A protein surface that mixes hydrophobic side chains with lysines poses a double problem: a binder has to cover the nonpolar patches while leaving each charge either paired or in water. The largely helical site studied here, on a predicted DNA-binding protein of the MmcQ/YjbR family from Clostridium, was such a surface, and the binder was a nanobody.

Target sequence: MDLNEIKQYCHNKKGVSDKFPFDDETLTIKVGSRMFLLTNIRSSVLKISLKCEPLFSIDLRRDYKAVEPGYHLNKKHWNTVTVGEDVDDDKIKFLIDMSYDLAFKGLKKSEKLEILNDL

Starting nanobody: QVQLVESGGGLVQPGGSLRLSCVASGFTFPPGSSVYMGWFRQAPGKEREGLSLIDSSADGDTSYSDSVKGRFTISRDNAKNTVYLQMNSLKPEDTAVYYCVAIELYLGKWYPYWGQGTQVTVSS

Structure prediction before any mutation:
Amino acid sequence: MDLNEIKQYCHNKKGVSDKFPFDDETLTIKVGSRMFLLTNIRSSVLKISLKCEPLFSIDLRRDYKAVEPGYHLNKKHWNTVTVGEDVDDDKIKFLIDMSYDLAFKGLKKSEKLEILNDL
Amino acid sequence: QVQLVESGGGLVQPGGSLRLSCVASGFTFPPGSSVYMGWFRQAPGKEREGLSLIDSSADGDTSYSDSVKGRFTISRDNAKNTVYLQMNSLKPEDTAVYYCVAIELYLGKWYPYWGQGTQVTVSS
Repeated sequence: MDLNEIKQYCHNKKGVSDKFPFDDETLTIKVGSRMFLLTNIRSSVLKISLKCEPLFSIDLRRDYKAVEPGYHLNKKHWNTVTVGEDVDDDKIKFLIDMSYDLAFKGLKKSEKLEILNDL
Repeated sequence: QVQLVESGGGLVQPGGSLRLSCVASGFTFPPGSSVYMGWFRQAPGKEREGLSLIDSSADGDTSYSDSVKGRFTISRDNAKNTVYLQMNSLKPEDTAVYYCVAIELYLGKWYPYWGQGTQVTVSS
């Protein structure tokens, strides 16, 4: 998967928006007010940072060379994944899906209703 | 098969109250699941409007649209697999078909299950 395919995959989900809240290089993909994917759009190596349950993060980092502690993020709850290494596209999609679910669960009640209102 | 059956609709005068019920079958809402239940409505000539949600937590975390906040209360009875909407201080603008919905979030996808709806008419 390339960056455009990853962005499209994220935007197929409800309540998703793109922002550059930190600088003009760090793309942040959100559900409502919560981030679930970050990436540097100027890097020659595509790396994506995703939310993950702490115990599952440990297993991922053990099992996949491409999976490292989240860069500049809470390392218990974020992983950084290098795309095009030992994590295939189906696994990348799965990790994106899990990150989206965790971010949605953390939303305020009113944001949850707003996102679901368009069902 | 998941089924949701609404009841409790009818004709009521302005300022009155109604209590809607929604009985779910074909699945349960275990604590900690990514399942939400709620109420939507659609008035003639208007878009469908989300009114309230309740999640699967033990305390039933709730939210409301501004149009019904303070007047409507969502609640659930897990033993009966039932969700309620208590509607107080009803206005003619509340006239609509009211739908129960169950919504599952699973691996980034939303799976909505809709009831057939119950008519509420608020008229003097």

All structures and outcomes were computed, and none was confirmed by experiment. Numbering is sequential along each chain and follows no antibody scheme.

At the start, the nanobody's CDR3 loop laid Ile103, Leu105, Leu107 and Trp110 across a patch that included the target's Phe94, Tyr100, Phe104, Leu116 and Leu119, while its backbone hydrogen-bonded to target Asp101. Tyr36 in CDR1, Leu53 and Asp61 in CDR2, and several framework residues completed the interface. Each mutant was made from, and compared with, the best design so far, called the parent.

## Mutant 1

With S34T, Y36T and L107F, the nanobody was expected to be a much weaker binder. In the parent, Tyr36 lay against target Phe104 and Lys112, Leu107 met target Phe94 and Asp97, and Ser34 only grazed the surface. The mutant could not be placed reliably, so lost aromatic packing at 36 and crowding at 107 remained conjectures.

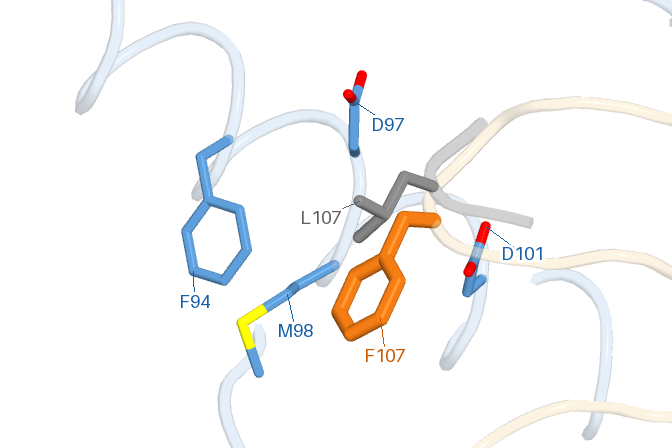
L107F, with the old side chain in gray, the new one in orange, and target Phe94, Asp97, Met98 and Asp101 in blue. Here and below, any dashes link polar atoms that lie close in one sampled model; the text counts only contacts that most of the models share.

## Mutant 2

The pair S34F and W110F gave what was expected to be a much stronger binder. Where serine had scarcely reached target Lys105, Phe34 in CDR1 rested on both that lysine and Asp101. Phe110 kept the tryptophan's packing against target Lys14, Tyr100, Phe104 and Leu116, though without the hydrogen bond to Tyr100. The added coverage at 34 offered a plausible explanation, but neither substitution was tested alone. Both were carried forward.

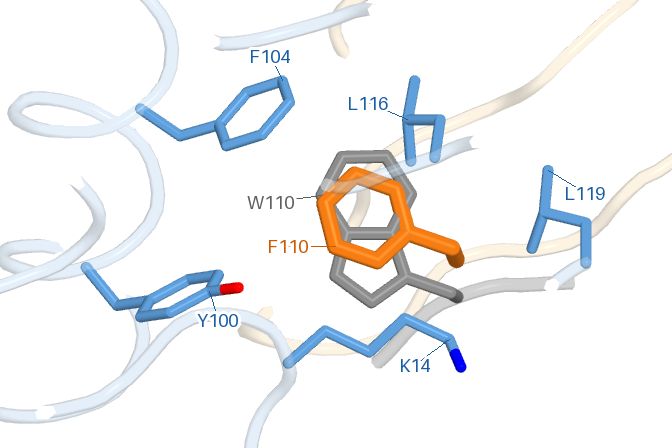
W110F among target Lys14, Tyr100, Phe104 and Leu116.

## Mutant 3

A much weaker binder was expected from T62S, I103A and P112N. In CDR3, Ile103 had spanned target Leu116 and Leu119, whereas alanine reached only Leu116. The binder's Asn112 and Phe110 picked up contact with Leu119, apparently without making up the loss. Position 62 stayed marginal, but neighbouring Ser63 lost its hydrogen bond to the target's Lys109 backbone.

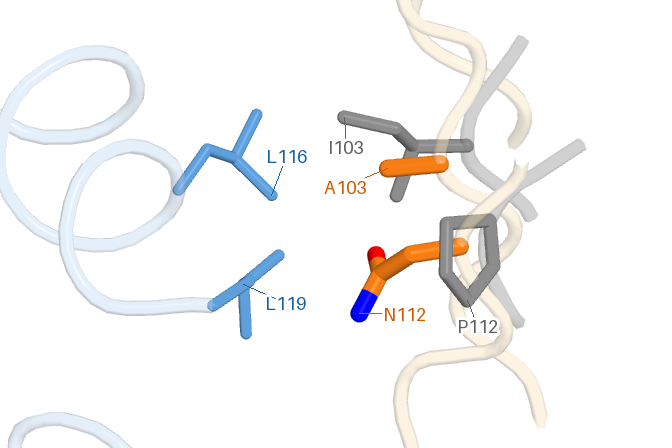
I103A and P112N beside target Leu116 and Leu119.

## Mutant 4

Combining F34W, L53D and D61E was expected to make a weaker binder. Trp34 left target Asp101 and reached Phe104 and Lys112, which the binder's Tyr36 gave up. Asp53 exchanged leucine's packing on target Lys112 and Leu113 for a salt bridge to Lys109, while position 61 lost its own bridge to that lysine. The new side chains seemed largely to compete for partners already engaged.

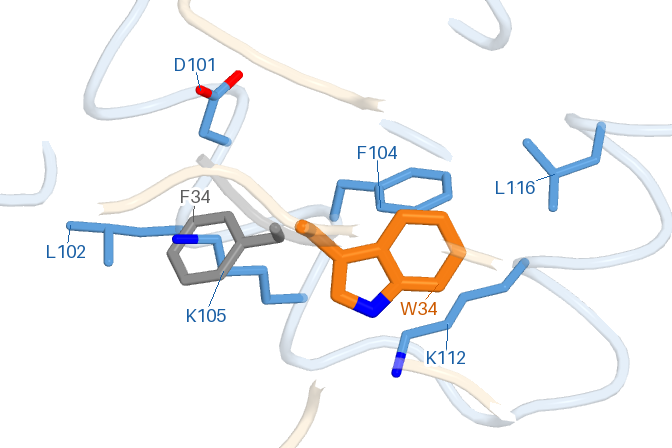
F34W with target Asp101, Phe104, Lys105 and Lys112.

## Mutant 5

The CDR2 substitutions S56L, D59S and D61E were expected to yield a stronger binder. Glu61, one methylene longer than aspartate, still lay along target Lys109 but moved its salt bridge to Lys112. Positions 56 and 59 made no lasting contact before or after, yet nearby Asp55 gained a salt bridge, and Ser57 a hydrogen bond, to target Lys105.

The loop may have settled into a better match for the lysines, outweighing contacts lost by the binder's Leu53 and Ser63. All three substitutions passed into the new parent.

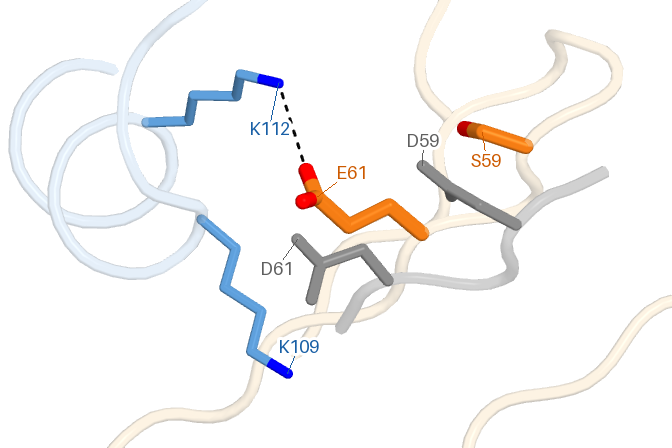
D61E and D59S with target Lys109 and Lys112.

## Mutant 6

The mutant carrying D55S and P112A was expected to be a weaker binder. Neutral Ser55 could not keep the salt bridge to target Lys105, and the hydrogen bond from binder Ser57 disappeared too. Ala112 also lost the proline's contact with target Leu119, so the cost could have been polar, nonpolar or both.

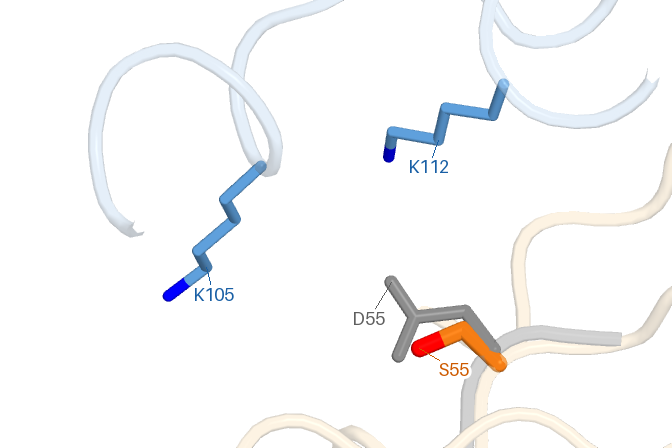
D55S with target Lys105 and Lys112.

## Mutant 7

Together, D55Y, L105V and F110T were expected to produce a much weaker binder. No trustworthy complex emerged. The substitutions removed the charge facing target Lys105 and shrank two CDR3 side chains that had covered target Tyr100 and Phe104, probably undermining both kinds of contact at once.

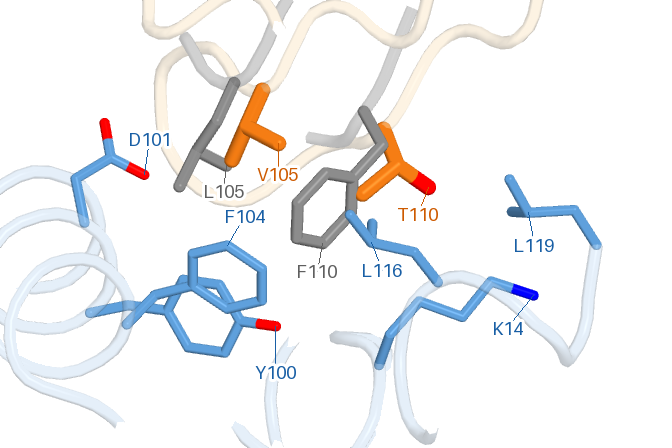
F110T and L105V with target Tyr100, Asp101 and Phe104.

## Mutant 8

For F34L, V35P and F110W, the expectation was a much weaker binder. Leu34 held target Lys105 but not Asp101, and Trp110 hydrogen-bonded to target Tyr100 in place of packing against it. The binder's Asp55 and Ser57 released Lys105, and its Arg48 let go of the target's Leu119 backbone. Pro35 made no steady contact, but its rigid ring may have distorted CDR1.

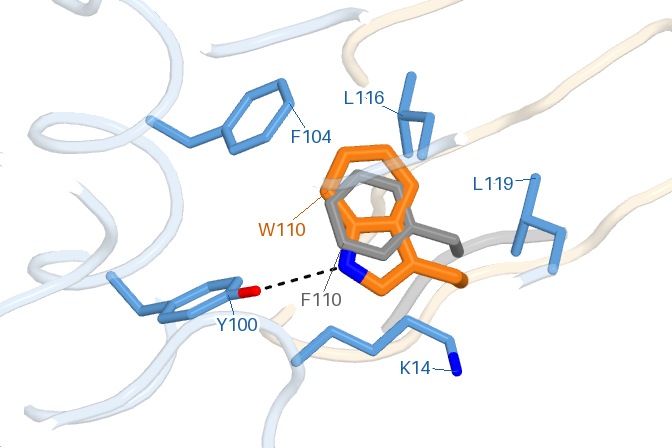
F110W among target Lys14, Tyr100, Phe104 and Leu116.

## Mutant 9

Introducing L53F and L105Y was expected to give a far weaker binder. Phe53 added contact with target Leu116. Tyr105 gained a hydrogen bond to target Asp101 but lost leucine's contact with Phe104, and the binder's Phe34, Tyr36 and Asp55 each lost an interaction. The larger rings may have disturbed a close fit.

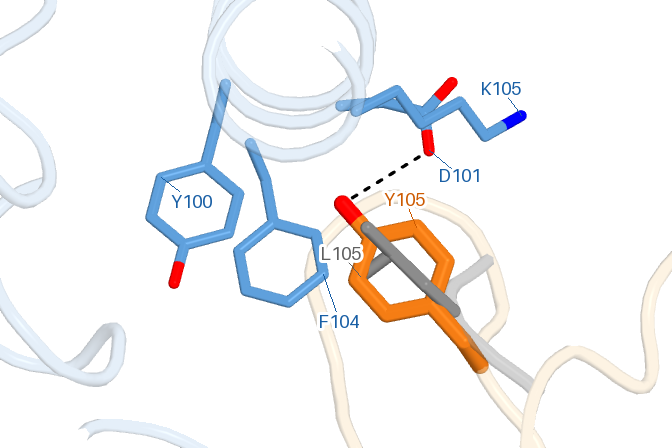
L105Y beside target Tyr100, Asp101, Phe104 and Lys105.

## Mutant 10

With P30R, F34L and F110Y, the binder was expected to be about as strong as the parent, which was retained. Tyr110 preserved the ring's packing, reached target Leu119 and hydrogen-bonded to Tyr100. Such gains perhaps balanced the loss of contact between position 34 and target Asp101, and of the CDR2 bonds to target Lys105. Arg30, like the proline, had no stable partner on the target.

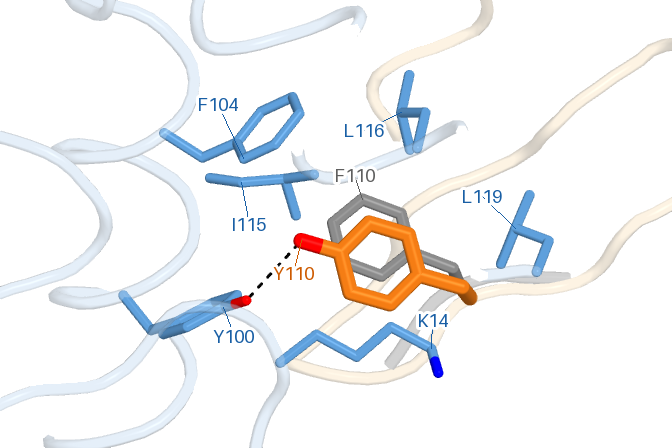
F110Y among target Tyr100, Phe104, Leu116 and Leu119.

## Mutant 11

A weaker binder was expected when F34L, A58P and F110W were combined. Trp110 kept the packing and added a hydrogen bond to target Tyr100, but Leu34 missed target Asp101, and the binder's Asp55 and Ser57 parted from Lys105. Those CDR2 bonds had vanished in every Leu34 mutant, so Pro58, which did not engage the target, need not have been the cause.

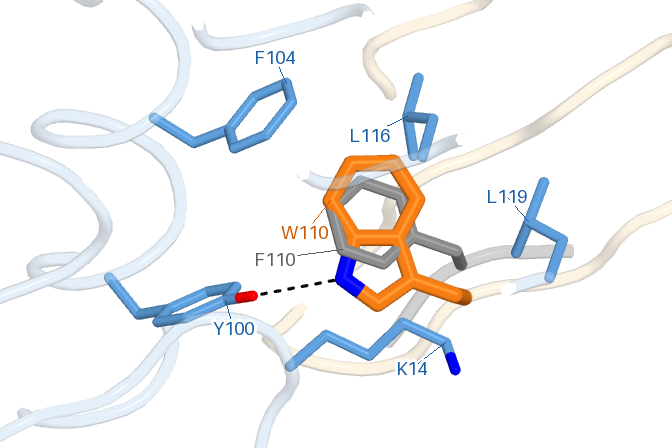
F110W with target Lys14, Tyr100, Phe104 and Leu116.

## Mutant 12

The substitutions Y36D, T62Q and L107K were expected to make the nanobody a weaker binder. Asp36 traded aromatic packing for a salt bridge to target Lys109, while Lys107 kept the backbone hydrogen bond to target Asp101 but lost Phe94. Gln62 remained peripheral, and the binder's Phe34 and Asp55 lost their contacts. Charges appeared to be poor replacements for nonpolar surface here.

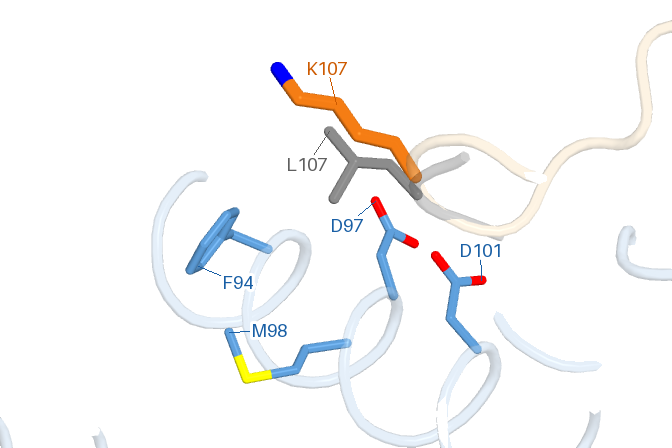
L107K beside target Phe94, Asp97 and Asp101.

## Mutant 13

Bringing together F34L, F110Y and P112A was expected to result in a weaker binder. Leu34 and Tyr110 made the same contacts as in mutant 10, but Ala112 only brushed target Leu119, on which proline had rested. Taken with mutant 6, this suggested a role for Pro112 in packing or in shaping CDR3, although P112A was never isolated.

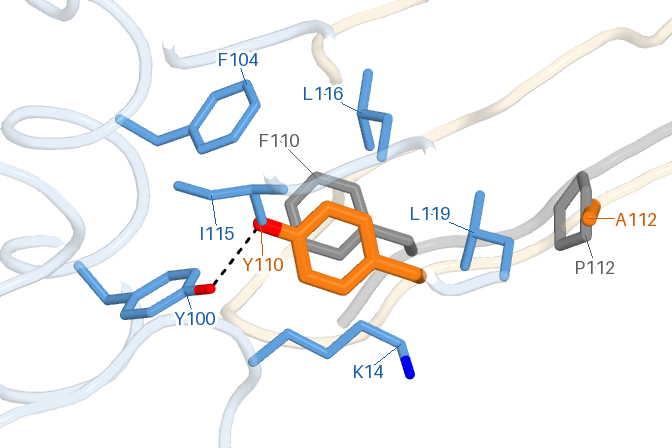
F110Y and P112A with target Tyr100, Phe104 and Leu119.

## Mutant 14

The mutant with F34M, Y106T and G108I was expected to be a much weaker binder. Its position on the target was too uncertain to interpret. In the parent, Phe34, Gly108 and, faintly, Tyr106 all met target Asp101. Replacing glycine with a branched residue may have strained the backbone that hydrogen-bonded to this carboxylate.

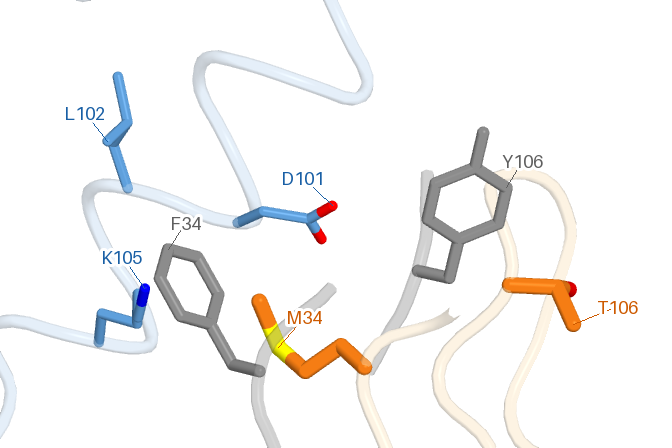
F34M and Y106T with target Asp101, Leu102 and Lys105.

## Mutant 15

From Y36R, D55I and F110L, a far weaker binder was expected. Both replaced rings had contacted target Phe104, and adding an arginine while deleting an aspartate made the binder more positive opposite a group of lysines. Either change could have mattered, but no dependable complex was available for inspection.

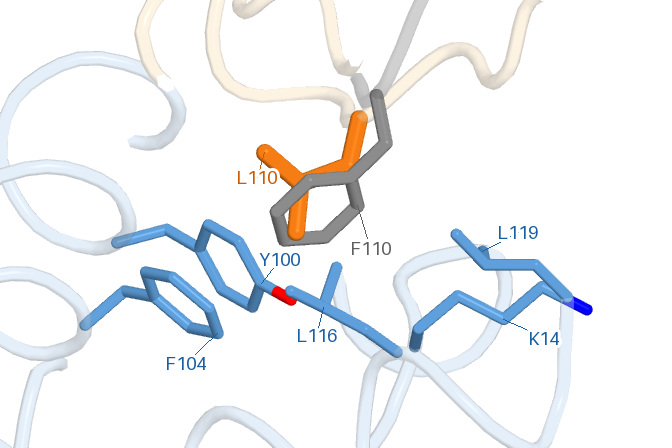
F110L with target Tyr100, Phe104 and Leu116.

## Mutant 16

The set F34L, Y106F and F110Y was expected to give a much weaker binder. Leu34 and Tyr110 behaved as in mutant 10, with the same loss of CDR2 bonds to target Lys105, and Phe106 skimmed target Asp101 as tyrosine had. The contacts did not explain so large a drop, though the comparison cast suspicion on the missing hydroxyl at 106.

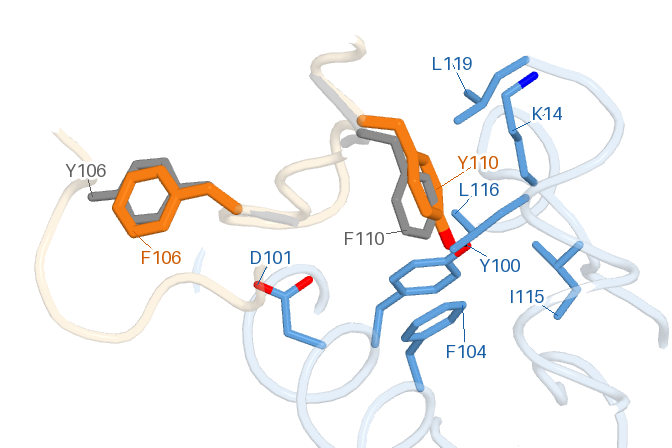
F110Y and Y106F with target Tyr100, Asp101 and Phe104.

## Mutant 17

With T62R, L107I and F110G, the expected result was a much weaker binder. No convincing arrangement of the two proteins was found. Glycine presumably left the patch around target Tyr100 and Phe104 uncovered, although altered branching at 107 or an arginine near target Lys109 could also have contributed.

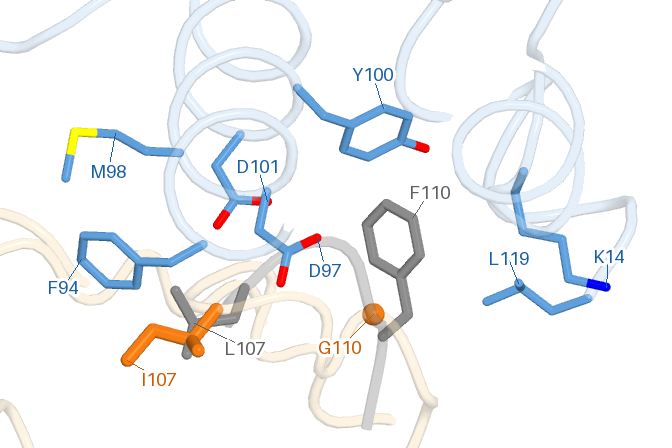
L107I and F110G with target Phe94, Asp97 and Tyr100.

## What the site favored

The best design was mutant 5, which carried S34F, S56L, D59S, D61E and W110F. Its interface was modelled with confidence, and it was expected to be a much stronger binder than the starting nanobody.

Final sequence: QVQLVESGGGLVQPGGSLRLSCVASGFTFPPGSFVYMGWFRQAPGKEREGLSLIDLSASGETSYSDSVKGRFTISRDNAKNTVYLQMNSLKPEDTAVYYCVAIELYLGKFYPYWGQGTQVTVSS

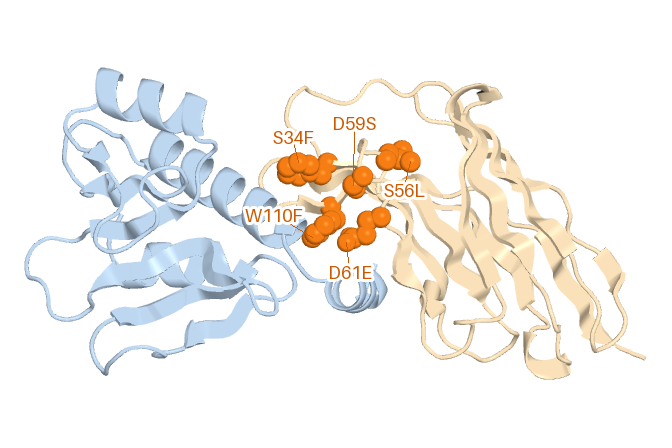
The final complex, with the target in pale blue, the binder in pale orange and side chains that differ from the start as orange spheres.

The predictions favored a hydrophobic CDR3, with Leu105 and an aromatic ring at 110 over target Tyr100 and Phe104, Leu107 against target Phe94, and Ile103 and Pro112 against target Leu119. Phenylalanine served at 110, and tyrosine was tolerated in one combination. The backbone of Leu107 and Gly108 held target Asp101, while CDR1 extended the covered surface with the rings of Phe34 and Tyr36.

Toward the target's lysines, the predictions favored acidic and polar groups in CDR2: Asp55 and Ser57 for Lys105, and Glu61 for Lys109 and Lys112. They disfavored mutants with a nonaromatic residue at binder position 110, charges at 36, 53 or 107, alanine at 103 or 112, bulk at 108, or no acid at 55. Because substitutions always came in groups, these preferences were inferred from combinations.